Q: What surface of the target does the binder cover?

A: The target is a response regulator receiver protein from Cyanophyceae, possibly one domain of it. The site spans helices and neighboring loops, and mixes nonpolar, polar and charged side chains. All structures and outcomes here come from computation, not from measurement.

Q: These are the starting sequences.

Target: MDTLQQSVHSEPTYMVTKGIGCLKKTPLILAVDDDEDNLLLLTYTLEPLNCSVITAVDGQTALNKARSEQPDLILLDIMLYPIDGIQIVSELKQDPNTKDIPVVAVTALARSDDRERILTAGCNDYISKPYMLDEMEAIIRRYLC

Binder, an 86-residue minibinder: MSEEEEIAEVIRELKRLKRKFLRKAKRKEKKGEATEEQIEEARRLLQYLHNVISNLEEARKGGHPSPSGRPEIINEFAEPVEEIFQ

Predicted structure:
Amino acid sequence: MDTLQQSVHSEPTYMVTKGIGCLKKTPLILAVDDDEDNLLLLTYTLEPLNCSVITAVDGQTALNKARSEQPDLILLDIMLYPIDGIQIVSELKQDPNTKDIPVVAVTALARSDDRERILTAGCNDYISKPYMLDEMEAIIRRYLC
Amino acid sequence: MSEEEEIAEVIRELKRLKRKFLRKAKRKEKKGEATEEQIEEARRLLQYLHNVISNLEEARKGGHPSPSGRPEIINEFAEPVEEIFQ
């Protein structure tokens, strides 16, 4: 038992005590969106969570980075180009090197058959646009904590 | 000018405003020229503006007119963007 952790808890830093060197390093998120401004905003809004964010503007780059960087979570905009996002999810989940990486779909379409297609393709969860910052934060914490 | 062209211009102007505001917020935060509350407010406004733009883009792709695509929506964002860091 360590009394130093008691003094650290005097501020809202409870997540810091979980990172006592023997646990996972800073989480790595791969964010995929074909609009660079969306990626810049997302990177900015995630800064308070103390996550590293890498980005991809197309599906091929996303697949390459998923394999090489081994992110802890992938946030994938399904609307990359009409059907590309679903194909990317399928490829991620069929590849032994990336199939275990959680994928959260970001979708503008609220139709129920799109939701079923996203989950059937292998997404672990989804978030609908427009989303509030708290919603995005909550879903990220669900898969990284 | 057609209604489709007007909506496209609204989207372009909102995107310009979003980009300028994001850059300003990051600069203020890096230089320590903003309070945490101002930064939080800026993040919330940026997310809201992003969502409005996304809805307009989706409506335009579907070929449907959007009630929120009128030029007046630009004014709803211009003043708060100017005033957050005052």

Each mutant is built on the best design so far, the reference, and compared with it. What does R43→W, in the binder's helix 2, do?

A: It scores below the starting design. Neither is placed reliably on the target, so contacts cannot explain why trading a flexible cation for a bulky aromatic ring costs something. R43 stays.

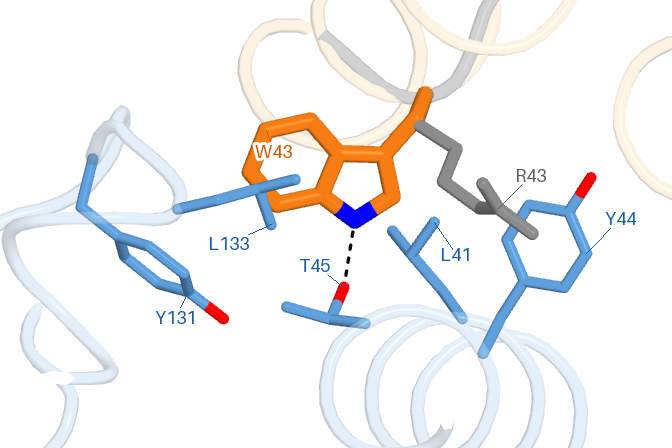
R43→W near target L41, Y44 and T45, with the old binder laid onto the new pose; old side chains are gray, new ones orange and target residues blue. Dashes in these pictures mark polar contacts in a single prediction; some don't hold up in repeat predictions, and the text doesn't count them.

Q: What about Q47→H/H50→Q, in the same helix?

A: The modelled interaction gets stronger, and this becomes the reference. The binder now has a well-defined position. H47 hydrogen-bonds to the backbone of target Y131 and rests against Y131 and L133, while Q50 lies against target L41. Histidine offers both a polar group and a flat face, which plausibly suits that spot, but the two mutations share the credit.

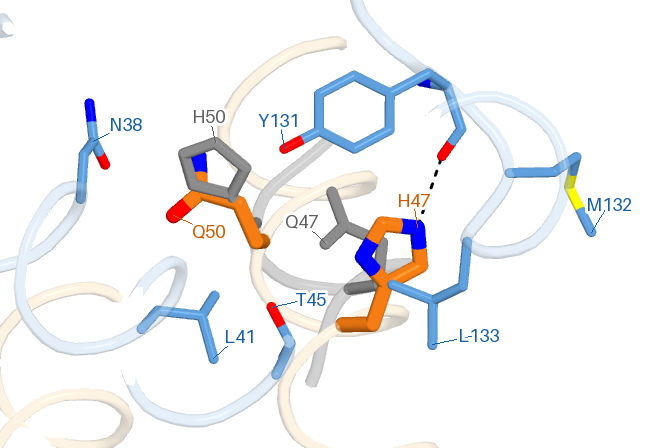
Q47→H/H50→Q with target N38, L41, Y131 and L133.

Q: And K26→I, in helix 1?

A: The calculation favors it, so it is kept. Lysine lay against target Y44, whereas isoleucine reaches both Y44 and L40, and a nonpolar side chain probably fits them better than a charged one. Elsewhere, binder R23 gains a salt bridge with target D37, binder E29 a hydrogen bond to Y44, and binder N55 a contact with P130.

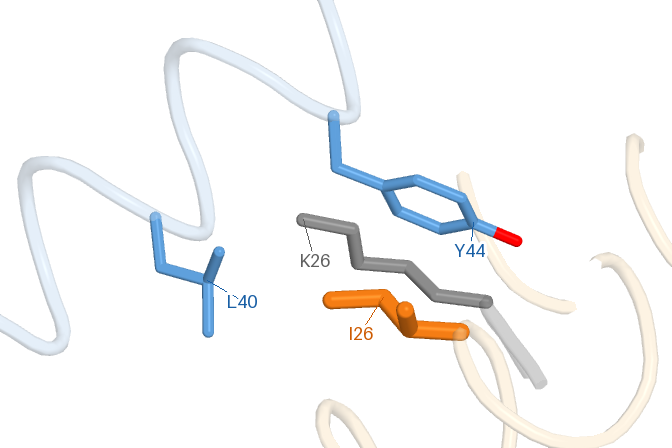
K26→I beside target L40 and Y44.

Q: How does L22→I/R43→N fare?

A: It is predicted to bind far worse and is dropped. In the reference, helix 1's L22 nestles against target L40, L41 and Y44. Binder R43 hydrogen-bonds to the Y44 backbone, touches Y44 and P48, and forms a salt bridge with E47. The mutant has no dependable placement. Asparagine lacks arginine's reach and charge, and isoleucine branches closer to the backbone than leucine, so either could be responsible.

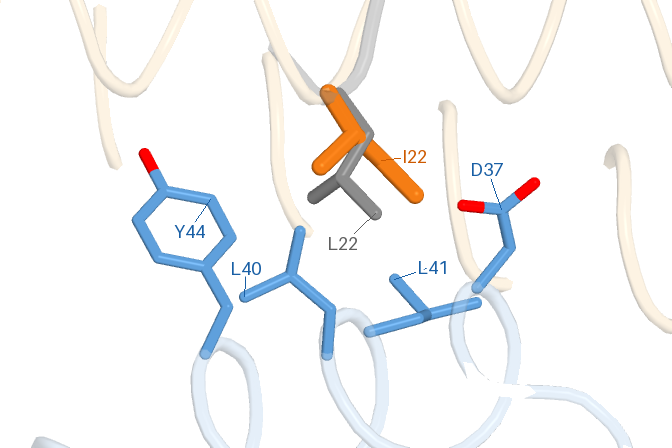
L22→I near target L40, L41 and Y44, with the mutant laid onto the reference's pose.

Q: What happens with N51→V, in helix 2?

A: The modelled interaction weakens, so N51 stays. Both residues touch target P130, but only asparagine can hydrogen-bond to the Y131 backbone. Losing that bond is the likely cost, and binder N55 also loses its contact with P130.

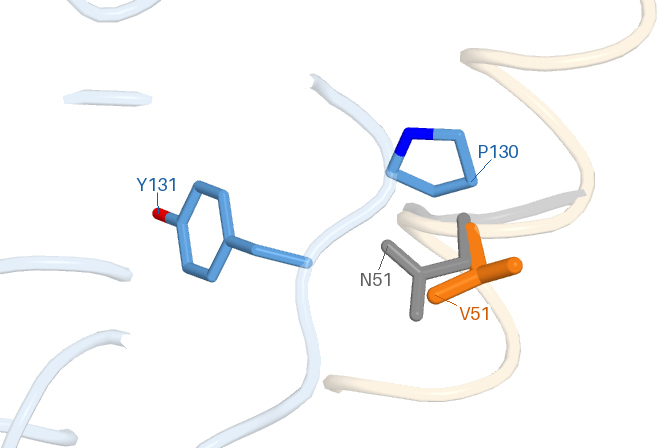
N51→V beside target P130 and Y131.

Q: And A25→Y, in helix 1?

A: It scores about level with the reference and is not kept. Tyrosine meets target Y44, as alanine did. The binder moves, gaining some contacts, including a salt bridge from its K18 to target D35, and losing others, including those of its L22 and E29 with Y44. These changes may cancel out.

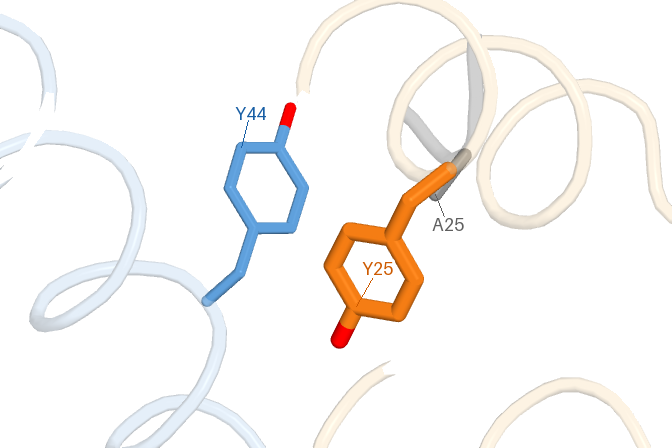
A25→Y next to target Y44.

Q: What does Q50→M do?

A: The calculation disfavors it, and Q50 remains. Methionine keeps the contact with target L41 and adds one with Y131, so the contacts alone do not explain the result. Glutamine's polar amide may be more at home with target N38 nearby.

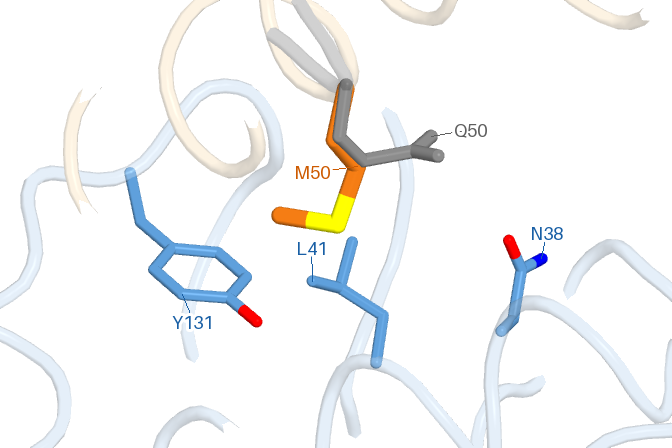
Q50→M among target N38, L41 and Y131.

Q: How about K18→R/S54→D/N55→A/E83→R?

A: This mutant is predicted to bind better, and all four mutations carry forward. In helix 1, K18 hydrogen-bonded to target N38, whereas R18 forms a salt bridge with D35 and leans on D37. In helix 2, S54 only grazed target K129, whereas D54 forms a salt bridge with it. A55 gives up the P130 contact, and position 83, in helix 3, has no lasting contact either way. The charge pairing is a plausible cause, though no mutation is isolated.

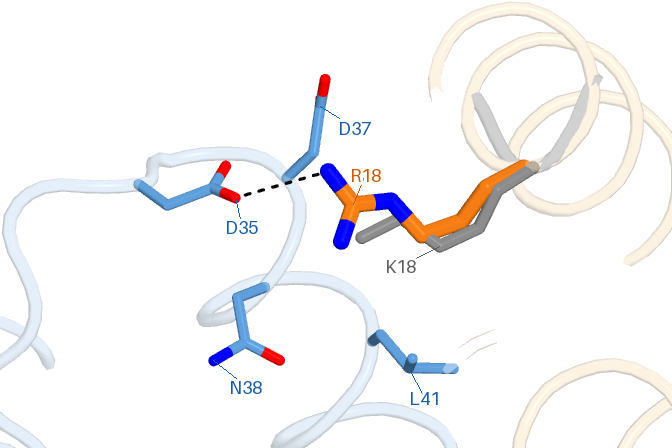
K18→R near target D35, D37 and N38, with the old binder laid onto the new pose.

Q: And E58→I, further along helix 2?

A: It scores above the reference and replaces it. Glutamate only brushed target A108, while isoleucine sits against it, and binder R18 gains a contact with target L41. Alanine's methyl group offers a carboxylate no partner, so a nonpolar neighbor probably suits it better.

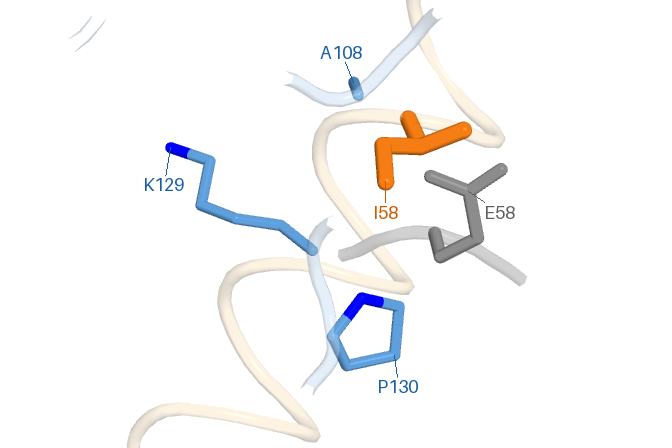
E58→I near target A108, K129 and P130.

Q: What comes of E3→P/E4→N, at the start of helix 1?

A: Predicted binding is essentially unchanged, and the reference stands. Neither position has a lasting target contact, before or after. The binder shifts, and the salt bridge between its D54 and target K129, which comes and goes between models, reappears.

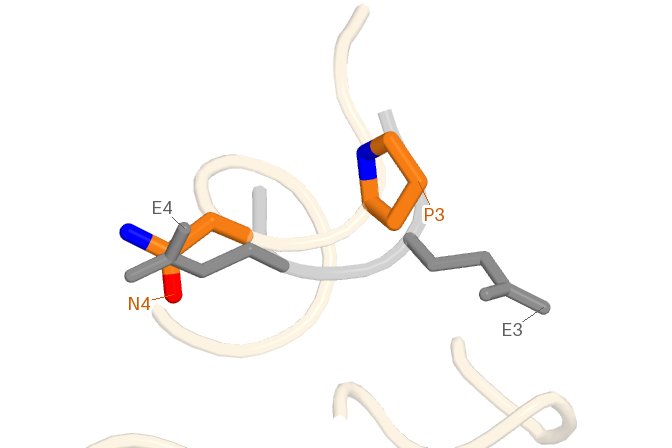
E3→P/E4→N, with no target residue close enough to draw.

Q: And E40→K/I58→V, both in helix 2?

A: The calculation has no real preference, so neither is adopted. Position 40 stays clear of the target with either charge. The shorter valine only just reaches target A108, which suggests that being nonpolar at 58 may matter more than making close contact.

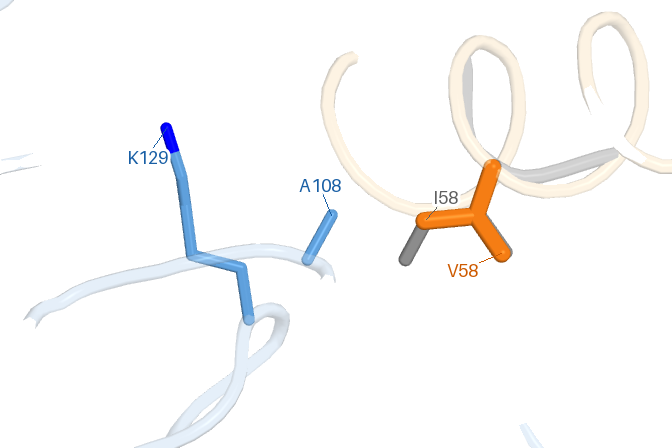
I58→V near target A108 and K129, with the old binder laid onto the new pose.

Q: What about D54→E/F77→Q?

A: It scores about the same and is set aside. Although the binder moves, glutamate lies against target K129 as aspartate did, with the same charge. Position 77, in helix 3, makes no consistent target contact in either form.

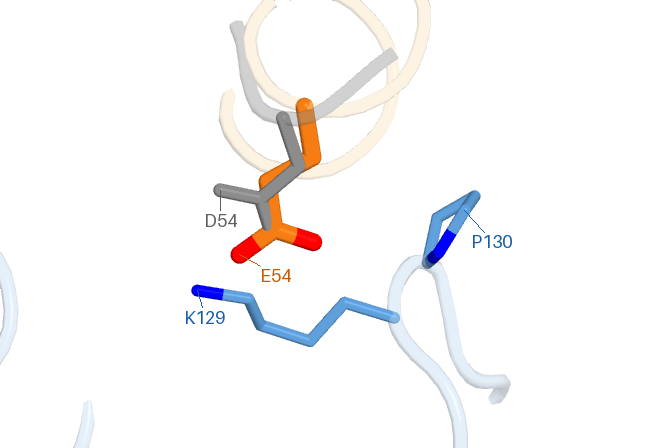
D54→E beside target K129 and P130.

Q: How does R44→S/L46→W, in helix 2, turn out?

A: The modelled interaction gets much weaker, so both are discarded. Binder R44 had no lasting target contact, but L46 fitted against target L41 and Y44. The mutant can no longer be placed with any certainty. Tryptophan may be too large for that space, although the serine cannot be ruled out.

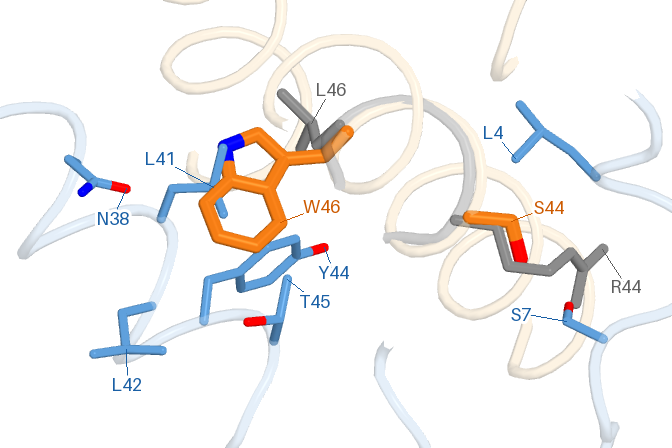
R44→S/L46→W near target L41, Y44 and T45, with the mutant laid onto the reference's pose.

Q: And E37→K, in the binder's helix 2?

A: It makes no appreciable difference to predicted binding and is not kept. The binder repositions, but neither side chain holds a target contact, which is probably why the charge reversal is tolerated.

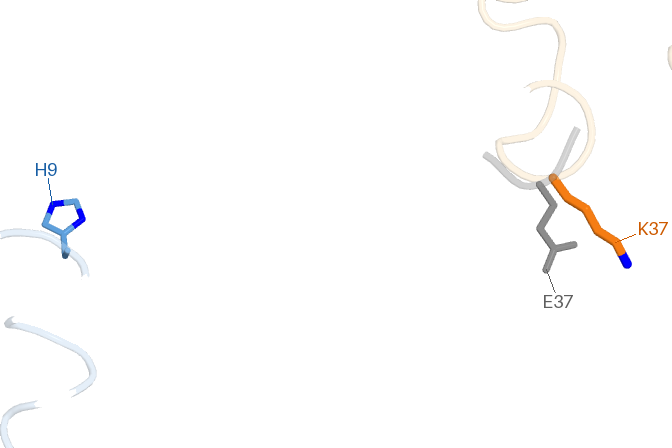
E37→K with target H9.

Q: What does I39→M/R44→L, also in helix 2, do?

A: It scores on a par with the reference, which stays. Methionine skims target Y44 as isoleucine did, and L44 adds only a glancing contact with target L133. As the binder shifts, its D54 regains the salt bridge with K129 and its E29 loses the hydrogen bond to Y44. Both mutated positions seem peripheral.

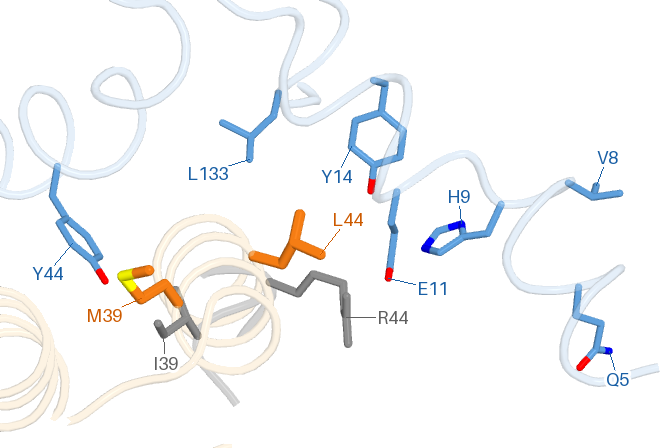
I39→M/R44→L with target residues including Y44 and L133.

Q: How about R19→G/A25→E, in helix 1?

A: The calculation favors this mutant, and it becomes the reference. R19 lay against target D37 and formed a salt bridge with it, while glycine hardly reaches it. E25 rests on target Y44, as alanine did. The binder settles somewhat differently, but these contacts do not explain the gain, and neither mutation can be singled out.

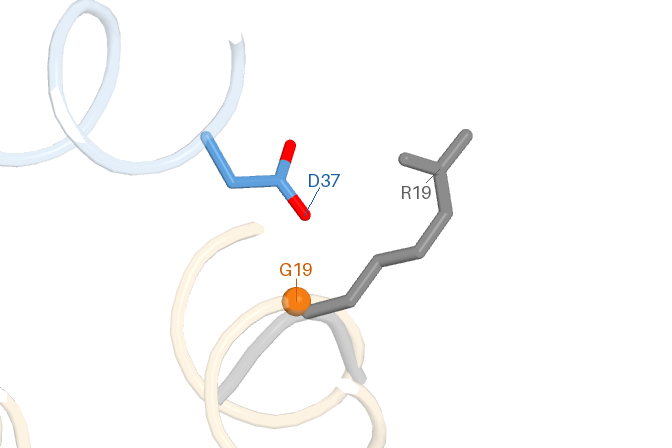
R19→G beside target D37.

Q: And K15→E, in the same helix?

A: It is predicted to bind far worse, so K15 stays. Lysine was only lightly in touch with target D35 and D37, but glutamate puts a negative charge close to D35, and repulsion is the likely cause. Binder R18 gains a hydrogen bond to target N38 but loses its contact with D37, and binder Q50 loses contact with N38. Even a marginal position can matter through its charge.

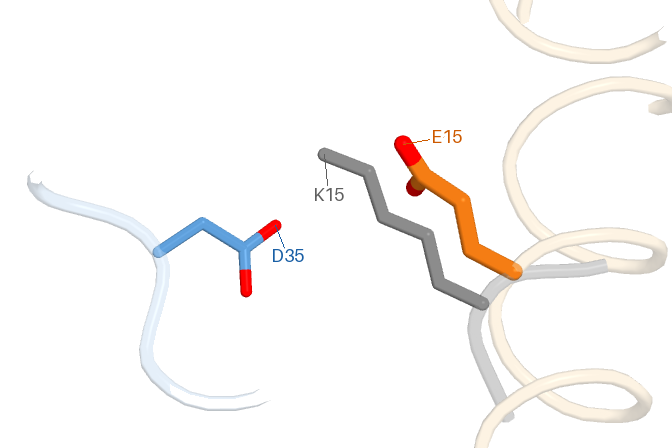
K15→E near target D35.

Q: Which design is best overall?

A: The one carrying K18→R/R19→G/A25→E/K26→I/Q47→H/H50→Q/S54→D/N55→A/E58→I/E83→R. It scores far above the start, and its interface is predicted with confidence.

Final binder: MSEEEEIAEVIRELKRLRGKFLRKEIRKEKKGEATEEQIEEARRLLHYLQNVIDALEIARKGGHPSPSGRPEIINEFAEPVERIFQ

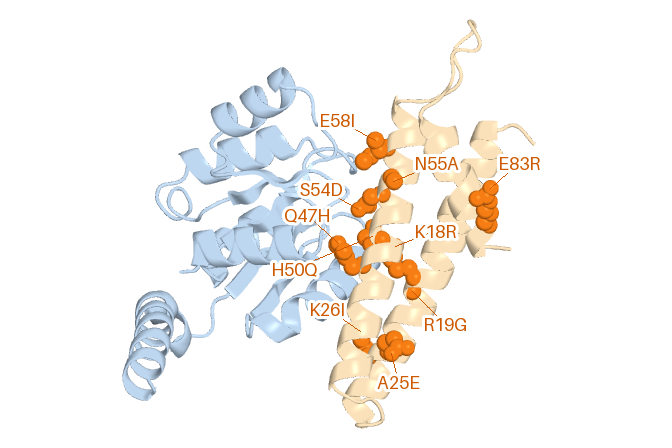
The whole final complex, with the target pale blue, the binder pale orange and side chains that differ from the start as orange spheres.

Q: What does this target want from a binder?

A: The predictions favor a nonpolar center, with binder L22, I26 and L46 covering target L40, L41 and Y44. Binder E25 and E29 also meet Y44, though E29 sits close to the like charge of target E47.

Around that center, they favor complementary charges: binder K15, R18 and R23 toward target D35 and D37, R43 toward E47, and an acidic residue at 54 beside K129. They also favor hydrogen bonds to the target's backbone, from binder R43 to Y44, from H47 and N51 to Y131, and from K61 to M79. Glutamine is preferred to methionine at 50, and a nonpolar residue to glutamate at 58, beside target A108.

The calculation disfavors a negative charge at 15, valine at 51 and, in the starting design, tryptophan at 43. L22→I/R43→N and R44→S/L46→W are strongly disfavored as pairs, which argues for keeping both leucines and R43. Changes tried away from the interface, at binder positions 3, 4, 37, 40 and 77, leave predicted binding much the same.